Researcher: A threonine on a strand of the target, a DinB family protein from Gemmatimonadota, offers its backbone to a designed nanobody. Residues are numbered sequentially along each chain, not by an antibody scheme.

Target: MSRPDPSEHAAYYSRYIDLVPEGDVPRTLATQMDETQALLASVPPDRETYRYAPGKWSIRQVVGHLIDTERVFAFRSLWFARAAGSALPSMEQNEWAEVSNAGSRALTELRDEWAALRRDTVAMLRGFDDEAWTCTGVASDSPISVRACAWIIAGHELWHRRGLVRDYGVG

Starting nanobody: QVQLQESGGGLVQPGGSLRLSCAASGSKGPLELMGWYRQPPGKQREWVATITSSGKPYYADSVKGRFAISRDNAKNTVYLQMNDLKPEDTAVYYCNAQERRRISWGQGTQVTVSS

Predicted complex (target, then binder):
Amino acid sequence: MSRPDPSEHAAYYSRYIDLVPEGDVPRTLATQMDETQALLASVPPDRETYRYAPGKWSIRQVVGHLIDTERVFAFRSLWFARAAGSALPSMEQNEWAEVSNAGSRALTELRDEWAALRRDTVAMLRGFDDEAWTCTGVASDSPISVRACAWIIAGHELWHRRGLVRDYGVG
Amino acid sequence: QVQLQESGGGLVQPGGSLRLSCAASGSKGPLELMGWYRQPPGKQREWVATITSSGKPYYADSVKGRFAISRDNAKNTVYLQMNDLKPEDTAVYYCNAQERRRISWGQGTQVTVSS
């Protein structure tokens, strides 16, 4: 399964997809989870609530956002892979972060939840045949393919991982 | 197997209008999505507009307010009304359609916006 053509997603997602190396995306996602878990394991307990500037998310909230986003894009990929046909809504990430309890949950709990989610995501993607990967639907007011959803999960994680290192001093 | 044929392209001056059509044949059931894409000279193909089987339209930011997508389900035809055309709208325009899990593409129609 190859990298999505830029026409398979809104242009804004290129910033995530372009970070992902060529290769088998389910394997990439499994390998990335190990690397990201190792990085998060380096966060001291008293740094889990750190925000690098006013109005920015804590480290816990960033991880909670990553979990939410993976669930959304995994569901979108399933929905479109089953040829369900109906458009799916936008994800309002700031509103979701505001009502989420991620900031009050220990990072170890969030990490355990995310590892389990990733195993499920990988299993689902490995079950897709060639036709499923190119299926397309509308989400967030634009067309998006199943393979674009999978590549966005990987790239969105890489984008935020870079931010955790750069802005939060993780690692 | 769905086959798609675009028509309505041509040469037009800036500020002008064109209406593209794309007729689908060979479908066995509903076409869940129909859409328009374009490939400008020397650039990658980009999304323009999409319309669902219920008639709900979606547009790329670059064409909102100037282009209108519509469809006639009885004729399995999608249209793109292009108004206030600009030189940057110059491209080969392709339609596509999705029947269940299969996407089909037309061969394209040239739109040239030039004085």

How do they meet?

Modeller: The structures here are computed, so every effect on binding is a prediction and not a measurement. That threonine is target Thr136, and the nanobody's Gln98 hydrogen-bonds to its backbone. All three CDR loops touch the target, while framework Tyr37 meets target Ser7, Gln44 meets target Pro6, and Trp47 covers target Ser142 and Pro143. This design is our reference until a mutant improves on it.

Researcher: Take Leu33Tyr, Arg100Ser and Arg102Lys. Leu33 in CDR1 rests on target Thr136 and Gly137, while the CDR3 arginines graze target Ala83 and Glu131, respectively.

Modeller: The predicted effect is strongly negative. Tyr33 shifts to target Gly137 and Val138, hydrogen-bonding to the latter's backbone, and Lys102 forms a salt bridge with Glu131. These contacts look favorable and do not explain the decline.

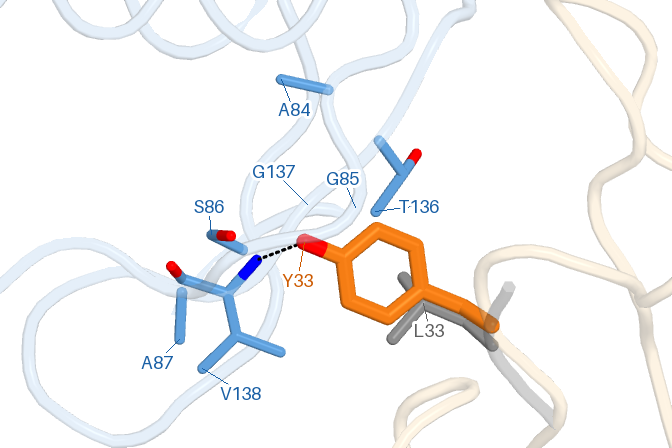
Leu33Tyr near target Thr136 to Val138, with the old side chain gray, the new one orange and target residues blue. Dashes in these pictures mark polar contacts in a single prediction; the text follows the consensus of the predictions, so the two can differ.

Researcher: What about Leu33Trp, Gln98Glu and Arg100Gly? Leu33 and CDR3's Gln98 both lie against target Thr136, and Arg100 hardly reaches target Ala83.

Modeller: They have a large negative predicted effect, and no reliable binding arrangement emerges. Glu98 may put an unwelcome charge beside the target backbone, though its part cannot be separated from the others.

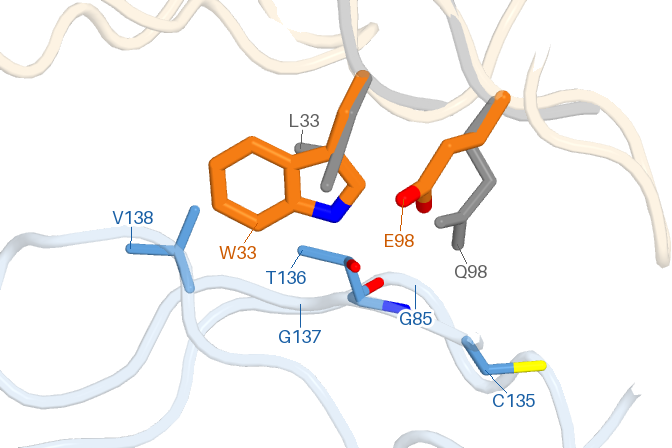
Leu33Trp and Gln98Glu, overlaid on the reference pose, near target Cys135 to Val138.

Researcher: And Leu33Gln with Arg101Thr? Leu33 sits on the target strand. Arg101 in CDR3 pairs with target Asp129 and lies against Ala83, Glu131 and Cys135.

Modeller: Here the prediction is sharply negative. Gln33 only skims the strand, and binder Gln98 stops packing against Thr136. Thr101 hydrogen-bonds to Glu131 and, along with binder Ile103, touches Cys135, but the salt bridge is gone. Losing both charge pairing and strand packing probably outweighs the gains.

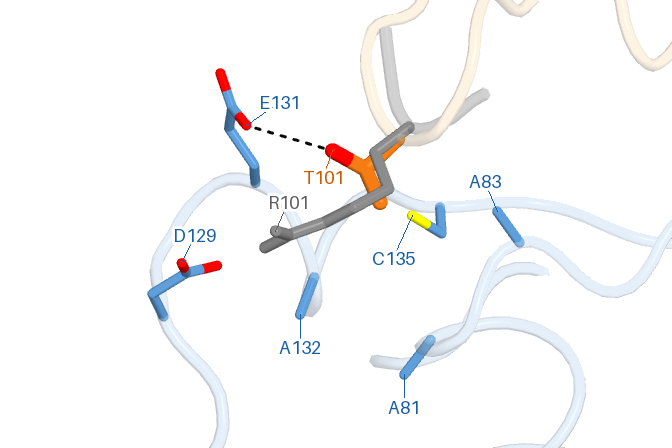
Arg101Thr beside target Asp129, Glu131 and Cys135.

Researcher: How do Tyr58Arg and Arg102Asn fare? Tyr58 in CDR2 leans on target Val138 and Asp141, while Arg102 brushes target Glu131.

Modeller: The predicted effect is heavily negative, leaving the nanobody's placement uncertain. Arginine might seem a natural partner for Asp141, but a ring may suit the nonpolar Val138 better.

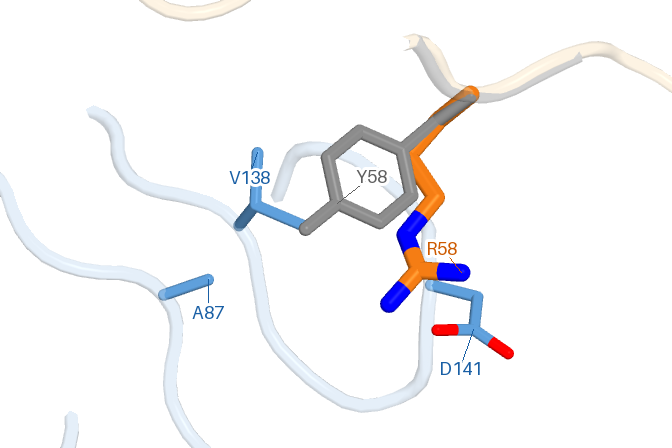
Tyr58Arg, overlaid on the reference pose, near target Ala87, Val138 and Asp141.

Researcher: Consider Leu33Ile, Tyr58Phe and Ile103Phe. Leu33 covers target Thr136 and Gly137, Tyr58 covers Val138 and Asp141, and CDR3's Ile103 just reaches target Thr134 and Thr136.

Modeller: Their predicted effect is negative. Phe58 adds target Ala87 and binder Arg102 settles against target Glu131, but Ile33 loses Gly137, Phe103 only grazes Thr134, and binder Gln98 loses its Thr136 packing. The swaps preserve hydrophobic character, so shape may be the difficulty.

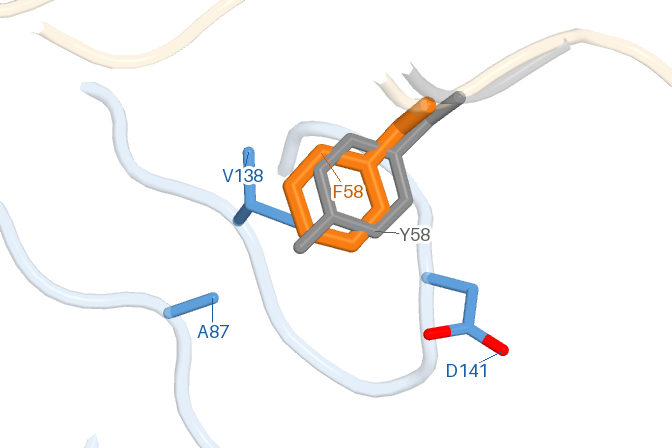
Tyr58Phe beside target Ala87, Val138 and Asp141.

Researcher: What happens with Tyr58His, Arg101Ala and Ile103Thr? These replace the ring on target Val138, the partner of target Asp129 and a faint contact near target Thr134.

Modeller: A strongly negative effect is predicted, without a dependable pose. Alanine has neither arginine's reach nor its charge, which is one plausible cause.

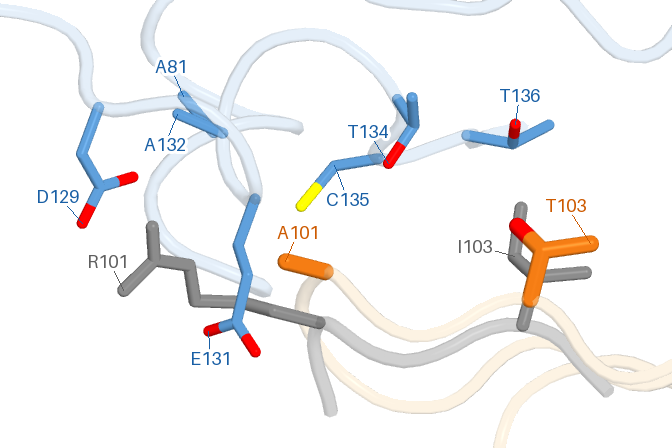
Arg101Ala and Ile103Thr, overlaid on the reference pose, near target Asp129, Glu131 and Thr134.

Researcher: And Leu33Ala, Tyr58His and Arg101Thr, where the old residues meet target Thr136, Val138 and Asp129, respectively?

Modeller: The predicted effect is again very negative, and the complex is too uncertain to assign contacts. Shrinking a contact residue in every CDR probably removes too much support.

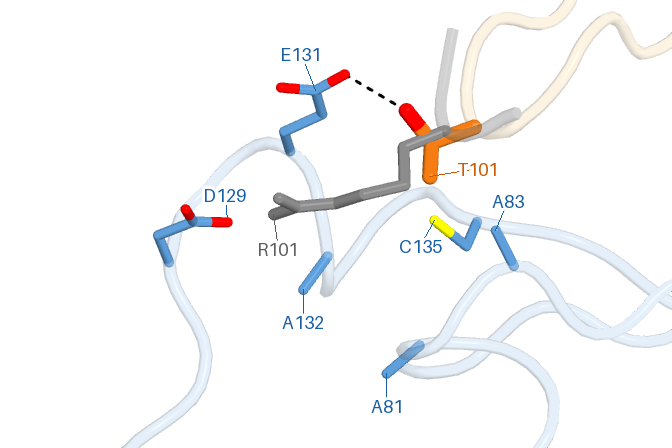
Arg101Thr near target Ala83, Asp129, Glu131 and Cys135.

Researcher: Take Pro30Ile, Leu31Ile and Leu33Trp, all in CDR1. Only Leu33 has steady contacts, with target Thr136 and Gly137.

Modeller: The predicted effect is about neutral, so the reference stays. Trp33 lies against Thr136 and hydrogen-bonds to its backbone, while neither isoleucine engages the target. Binder Glu32, Thr50 and Tyr58 gain packing on target Ala83, Val138 and Ala87, respectively, and Gln98 loses its packing on Thr136. Position 33 apparently has room for a large ring.

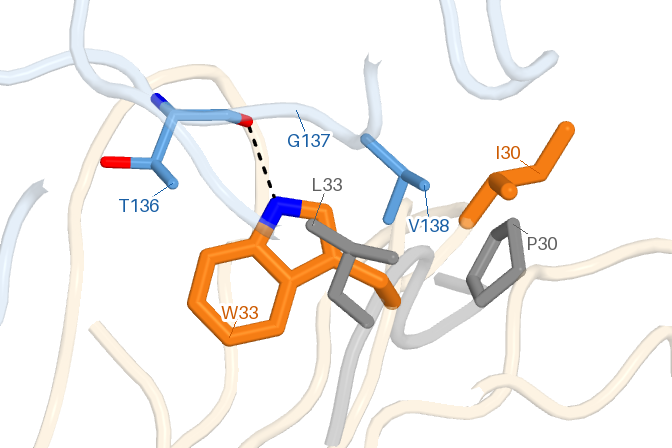
Leu33Trp and Pro30Ile with target Thr136, Gly137 and Val138.

Researcher: What of Leu33Val, Thr50Ser and Ile103Val? Leu33 rests on the target strand, Ile103 skims it, and Thr50 in CDR2 lightly touches target Val138 and Pro143.

Modeller: This mutant's predicted effect is steeply negative, with no convincing pose. Each side chain loses just one carbon, but together they may leave the surfaces poorly fitted.

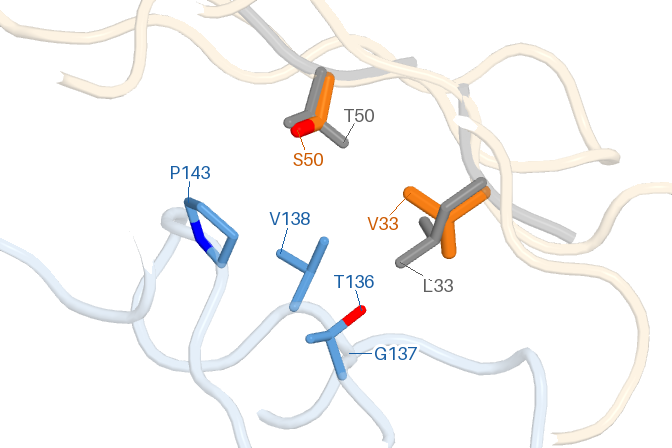
Leu33Val and Thr50Ser near target Thr136, Val138 and Pro143.

Researcher: Then Thr50Ile, Arg101Tyr and Arg102Thr? Arg101 pairs with target Asp129, while Thr50 and Arg102 have marginal contacts around target Val138 and Glu131.

Modeller: The prediction is strongly negative, and no trustworthy interface forms. I suspect the removal of positive charge facing an acidic patch, although Ile50 could also contribute.

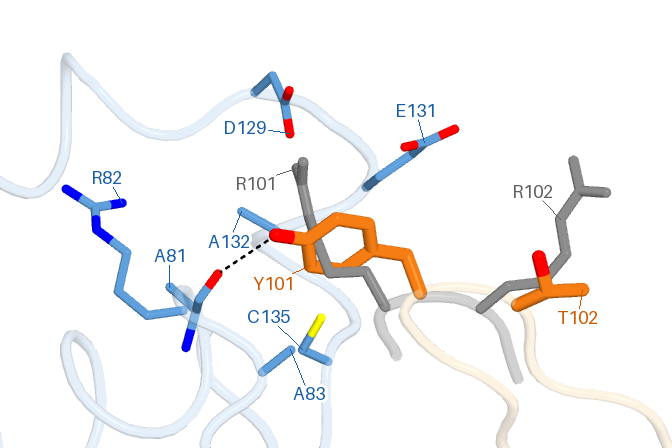
Arg101Tyr and Arg102Thr near target Ala83, Asp129 and Glu131.

Researcher: How about Thr50Ser, Gln98Asn and Arg100Ser? Gln98 both packs and hydrogen-bonds at target Thr136, whereas the others only brush the target.

Modeller: Together they have a large negative predicted effect. Asn98 keeps the backbone bond but loses the packing, and neither serine holds a contact. The shorter side chains may simply fill the interface less well.

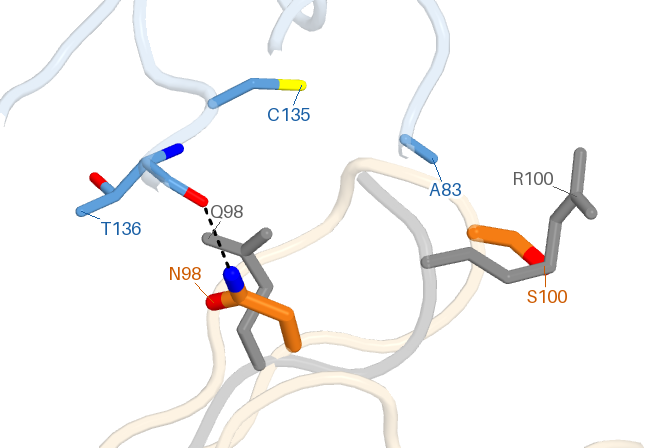
Gln98Asn and Arg100Ser with target Ala83, Cys135 and Thr136.

Researcher: Consider Lys28Thr and Glu32Ile in CDR1, with Thr52Tyr in CDR2. None of the old residues touches the target consistently.

Modeller: The predicted effect is positive, and this mutant becomes the reference. Tyr52 spreads across the target's Gly85, Ser86 and Ala87 loop and onto Val138, hydrogen-bonding to that valine's backbone. Ile32 meets target Ala83, binder Tyr58 gains Ala87, and Thr28 stays clear. Small loop residues let a flat ring come close, and the added coverage probably outweighs the packing that binder Leu33 loses at Gly137 and Gln98 loses at Thr136.

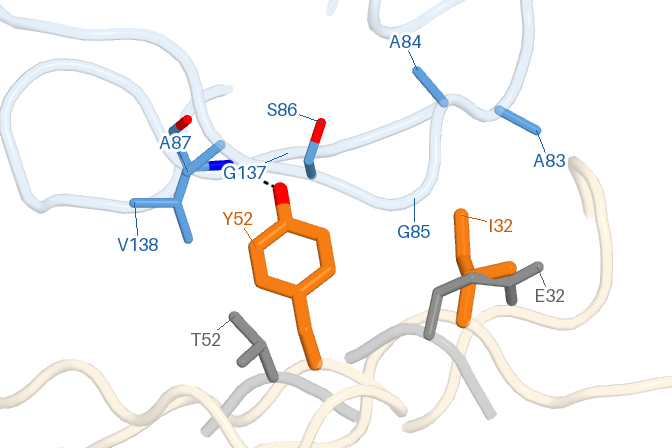
Thr52Tyr and Glu32Ile beside target Ala83 to Ala87 and Val138.

Researcher: From there, what do Tyr52Phe and Ile103His do? Tyr52 spans the target loop and Val138, and Ile103 grazes target Thr134 and Thr136.

Modeller: Their predicted effect is sharply negative. Phe52 keeps the packing but cannot bond to the Val138 backbone, while His103 gains hydrogen bonds to Thr136 and the Thr134 backbone. The missing hydroxyl is the likelier cause, though histidine may carry its own cost.

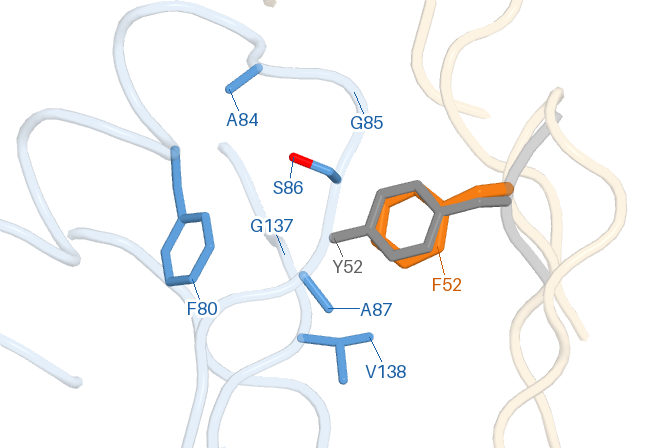
Tyr52Phe beside target Gly85, Ser86, Ala87 and Val138.

Researcher: And Arg100Gly with Ile103Gln? Arg100 has only a glancing contact with target Ala83, as Ile103 has with target Thr134 and Thr136.

Modeller: A positive effect is predicted, so both mutations join the reference. Gln103 hydrogen-bonds to Thr136 and the Thr134 backbone, while Gly100 remains marginal. A flexible amide plausibly suits these polar groups better than isoleucine, but glycine may also help the loop settle.

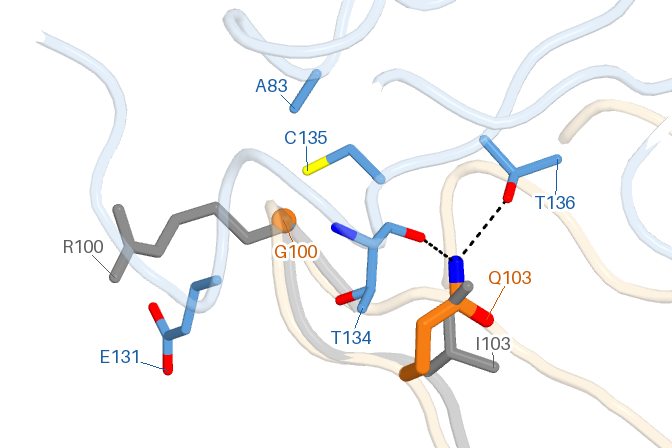
Ile103Gln and Arg100Gly with target Ala83, Thr134 and Thr136.

Researcher: Take Ile32Met, Tyr58His and Arg102Lys. In this reference, Ile32 touches target Ala83, Tyr58 covers target Ala87, Val138 and Asp141, and Arg102 forms a salt bridge with target Glu131.

Modeller: The predicted effect comes out negative. Met32 extends to target Ala84 and Gly85. His58 keeps Val138 and hydrogen-bonds to Asp141 but gives up Ala87, and Lys102 scarcely reaches Glu131. Reduced ring packing or the lost salt bridge could be responsible.

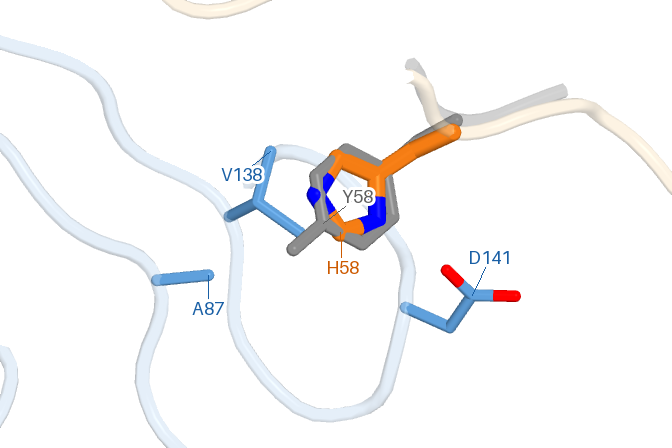
Tyr58His beside target Ala87, Val138 and Asp141.

Researcher: What about Thr50Met, Tyr52Gln and Gly100Val? Tyr52 links the target loop to Val138, while Thr50 skims target Val138 and Pro143, and Gly100 skims Ala83.

Modeller: The predicted effect is negative by a wide margin. Met50 presses on Pro143 and Val100 stays peripheral. Gln52 bonds to the backbone of target Gly85 but retains none of the ring's packing, and binder Tyr58 loses target Ala87. This suggests that a hydrogen bond alone cannot replace the tyrosine.

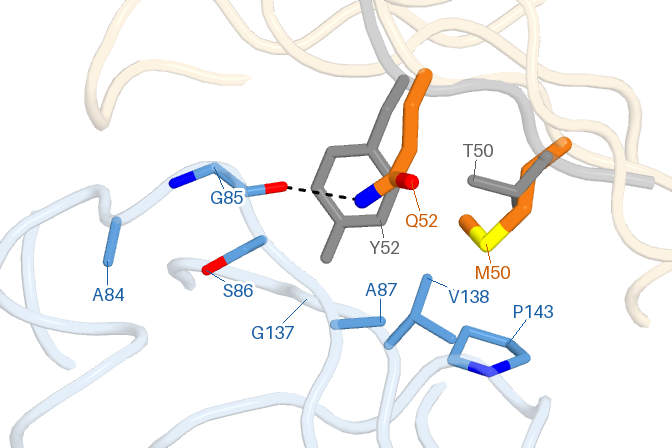
Tyr52Gln and Thr50Met near target Gly85, Val138 and Pro143.

Researcher: How do Ile32Val, Arg101Ser and Gln103His compare? Ile32 meets target Ala83, Arg101 now pairs with target Asp129 and Glu131, and Gln103 bonds to target Thr134 and Thr136.

Modeller: They give a strongly negative predicted effect. Val32 keeps Ala83, but Ser101 merely rests against Glu131, and His103 retains only the Thr134 backbone bond. Lost charge pairing is a likely cause, consistent with the other mutants lacking Arg101.

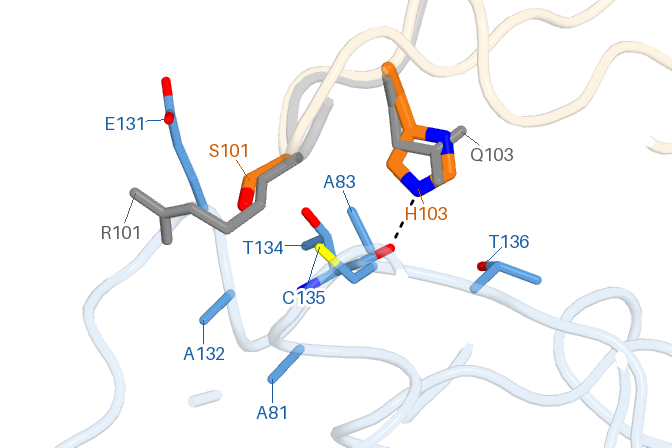
Arg101Ser and Gln103His near target Glu131, Thr134 and Thr136.

Researcher: Consider Leu33Trp, Ser54Asp and Arg102Lys. Leu33 now only brushes target Thr136 and Gly137, Ser54 in CDR2 has no stable contact, and Arg102 pairs with target Glu131.

Modeller: The predicted effect is positive, making this the reference. Trp33 packs against Thr136 and bonds to its backbone, Lys102 packs and pairs with Glu131, and Asp54 remains unengaged. Binder Gln98 gains target Cys135, while Tyr58 loses target Asp141. The indole, offering both surface and an NH donor, may restore a loosened strand contact, although no mutant tests it alone.

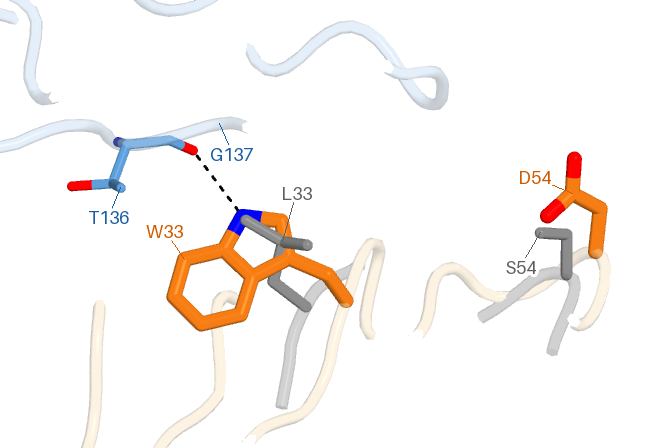
Leu33Trp and Ser54Asp with target Thr136 and Gly137.

Researcher: Which design is best overall?

Modeller: That one, which is predicted to be far better than the start and has a confidently modelled interface. It carries Lys28Thr, Glu32Ile, Leu33Trp, Thr52Tyr, Ser54Asp, Arg100Gly, Arg102Lys and Ile103Gln.

Final nanobody: QVQLQESGGGLVQPGGSLRLSCAASGSTGPLIWMGWYRQPPGKQREWVATIYSDGKPYYADSVKGRFAISRDNAKNTVYLQMNDLKPEDTAVYYCNAQEGRKQSWGQGTQVTVSS

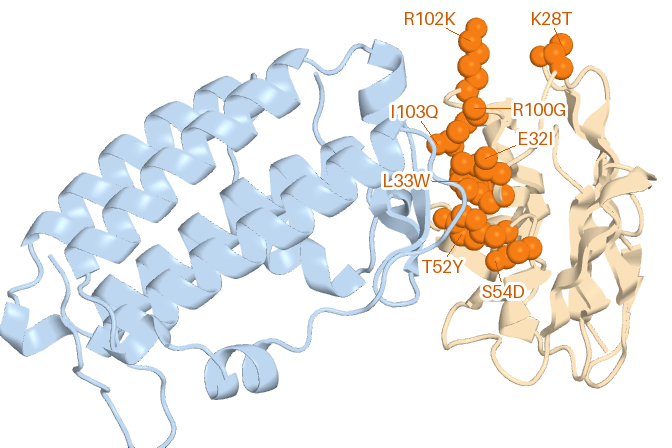
The final complex, with the target pale blue, the binder pale orange and side chains that differ from the start as orange spheres.

Researcher: So what does this target want from a binder?

Modeller: The predictions favor side chains that cover its strand while hydrogen-bonding to the backbone: binder Tyr52 at target Val138 and the neighboring loop, and Trp33 at target Thr136. Glutamines at binder positions 98 and 103 extend that bonding along target Thr134 to Thr136. The target's acidic Asp129 and Glu131 favor arginine at binder position 101, supported by lysine or arginine at 102. The binder's Ile32, Thr50 and Tyr58 supply packing, alongside framework Tyr37, Gln44 and Trp47, which are never varied.

Because the mutations come in groups, individual preferences remain inferences, and Thr28 and Asp54 may be passengers. Still, the predictions disfavor mutants that replace binder Arg101, Gln98 or Tyr58, shrink position 33 or 50, or strip Tyr52 of its ring or its hydroxyl.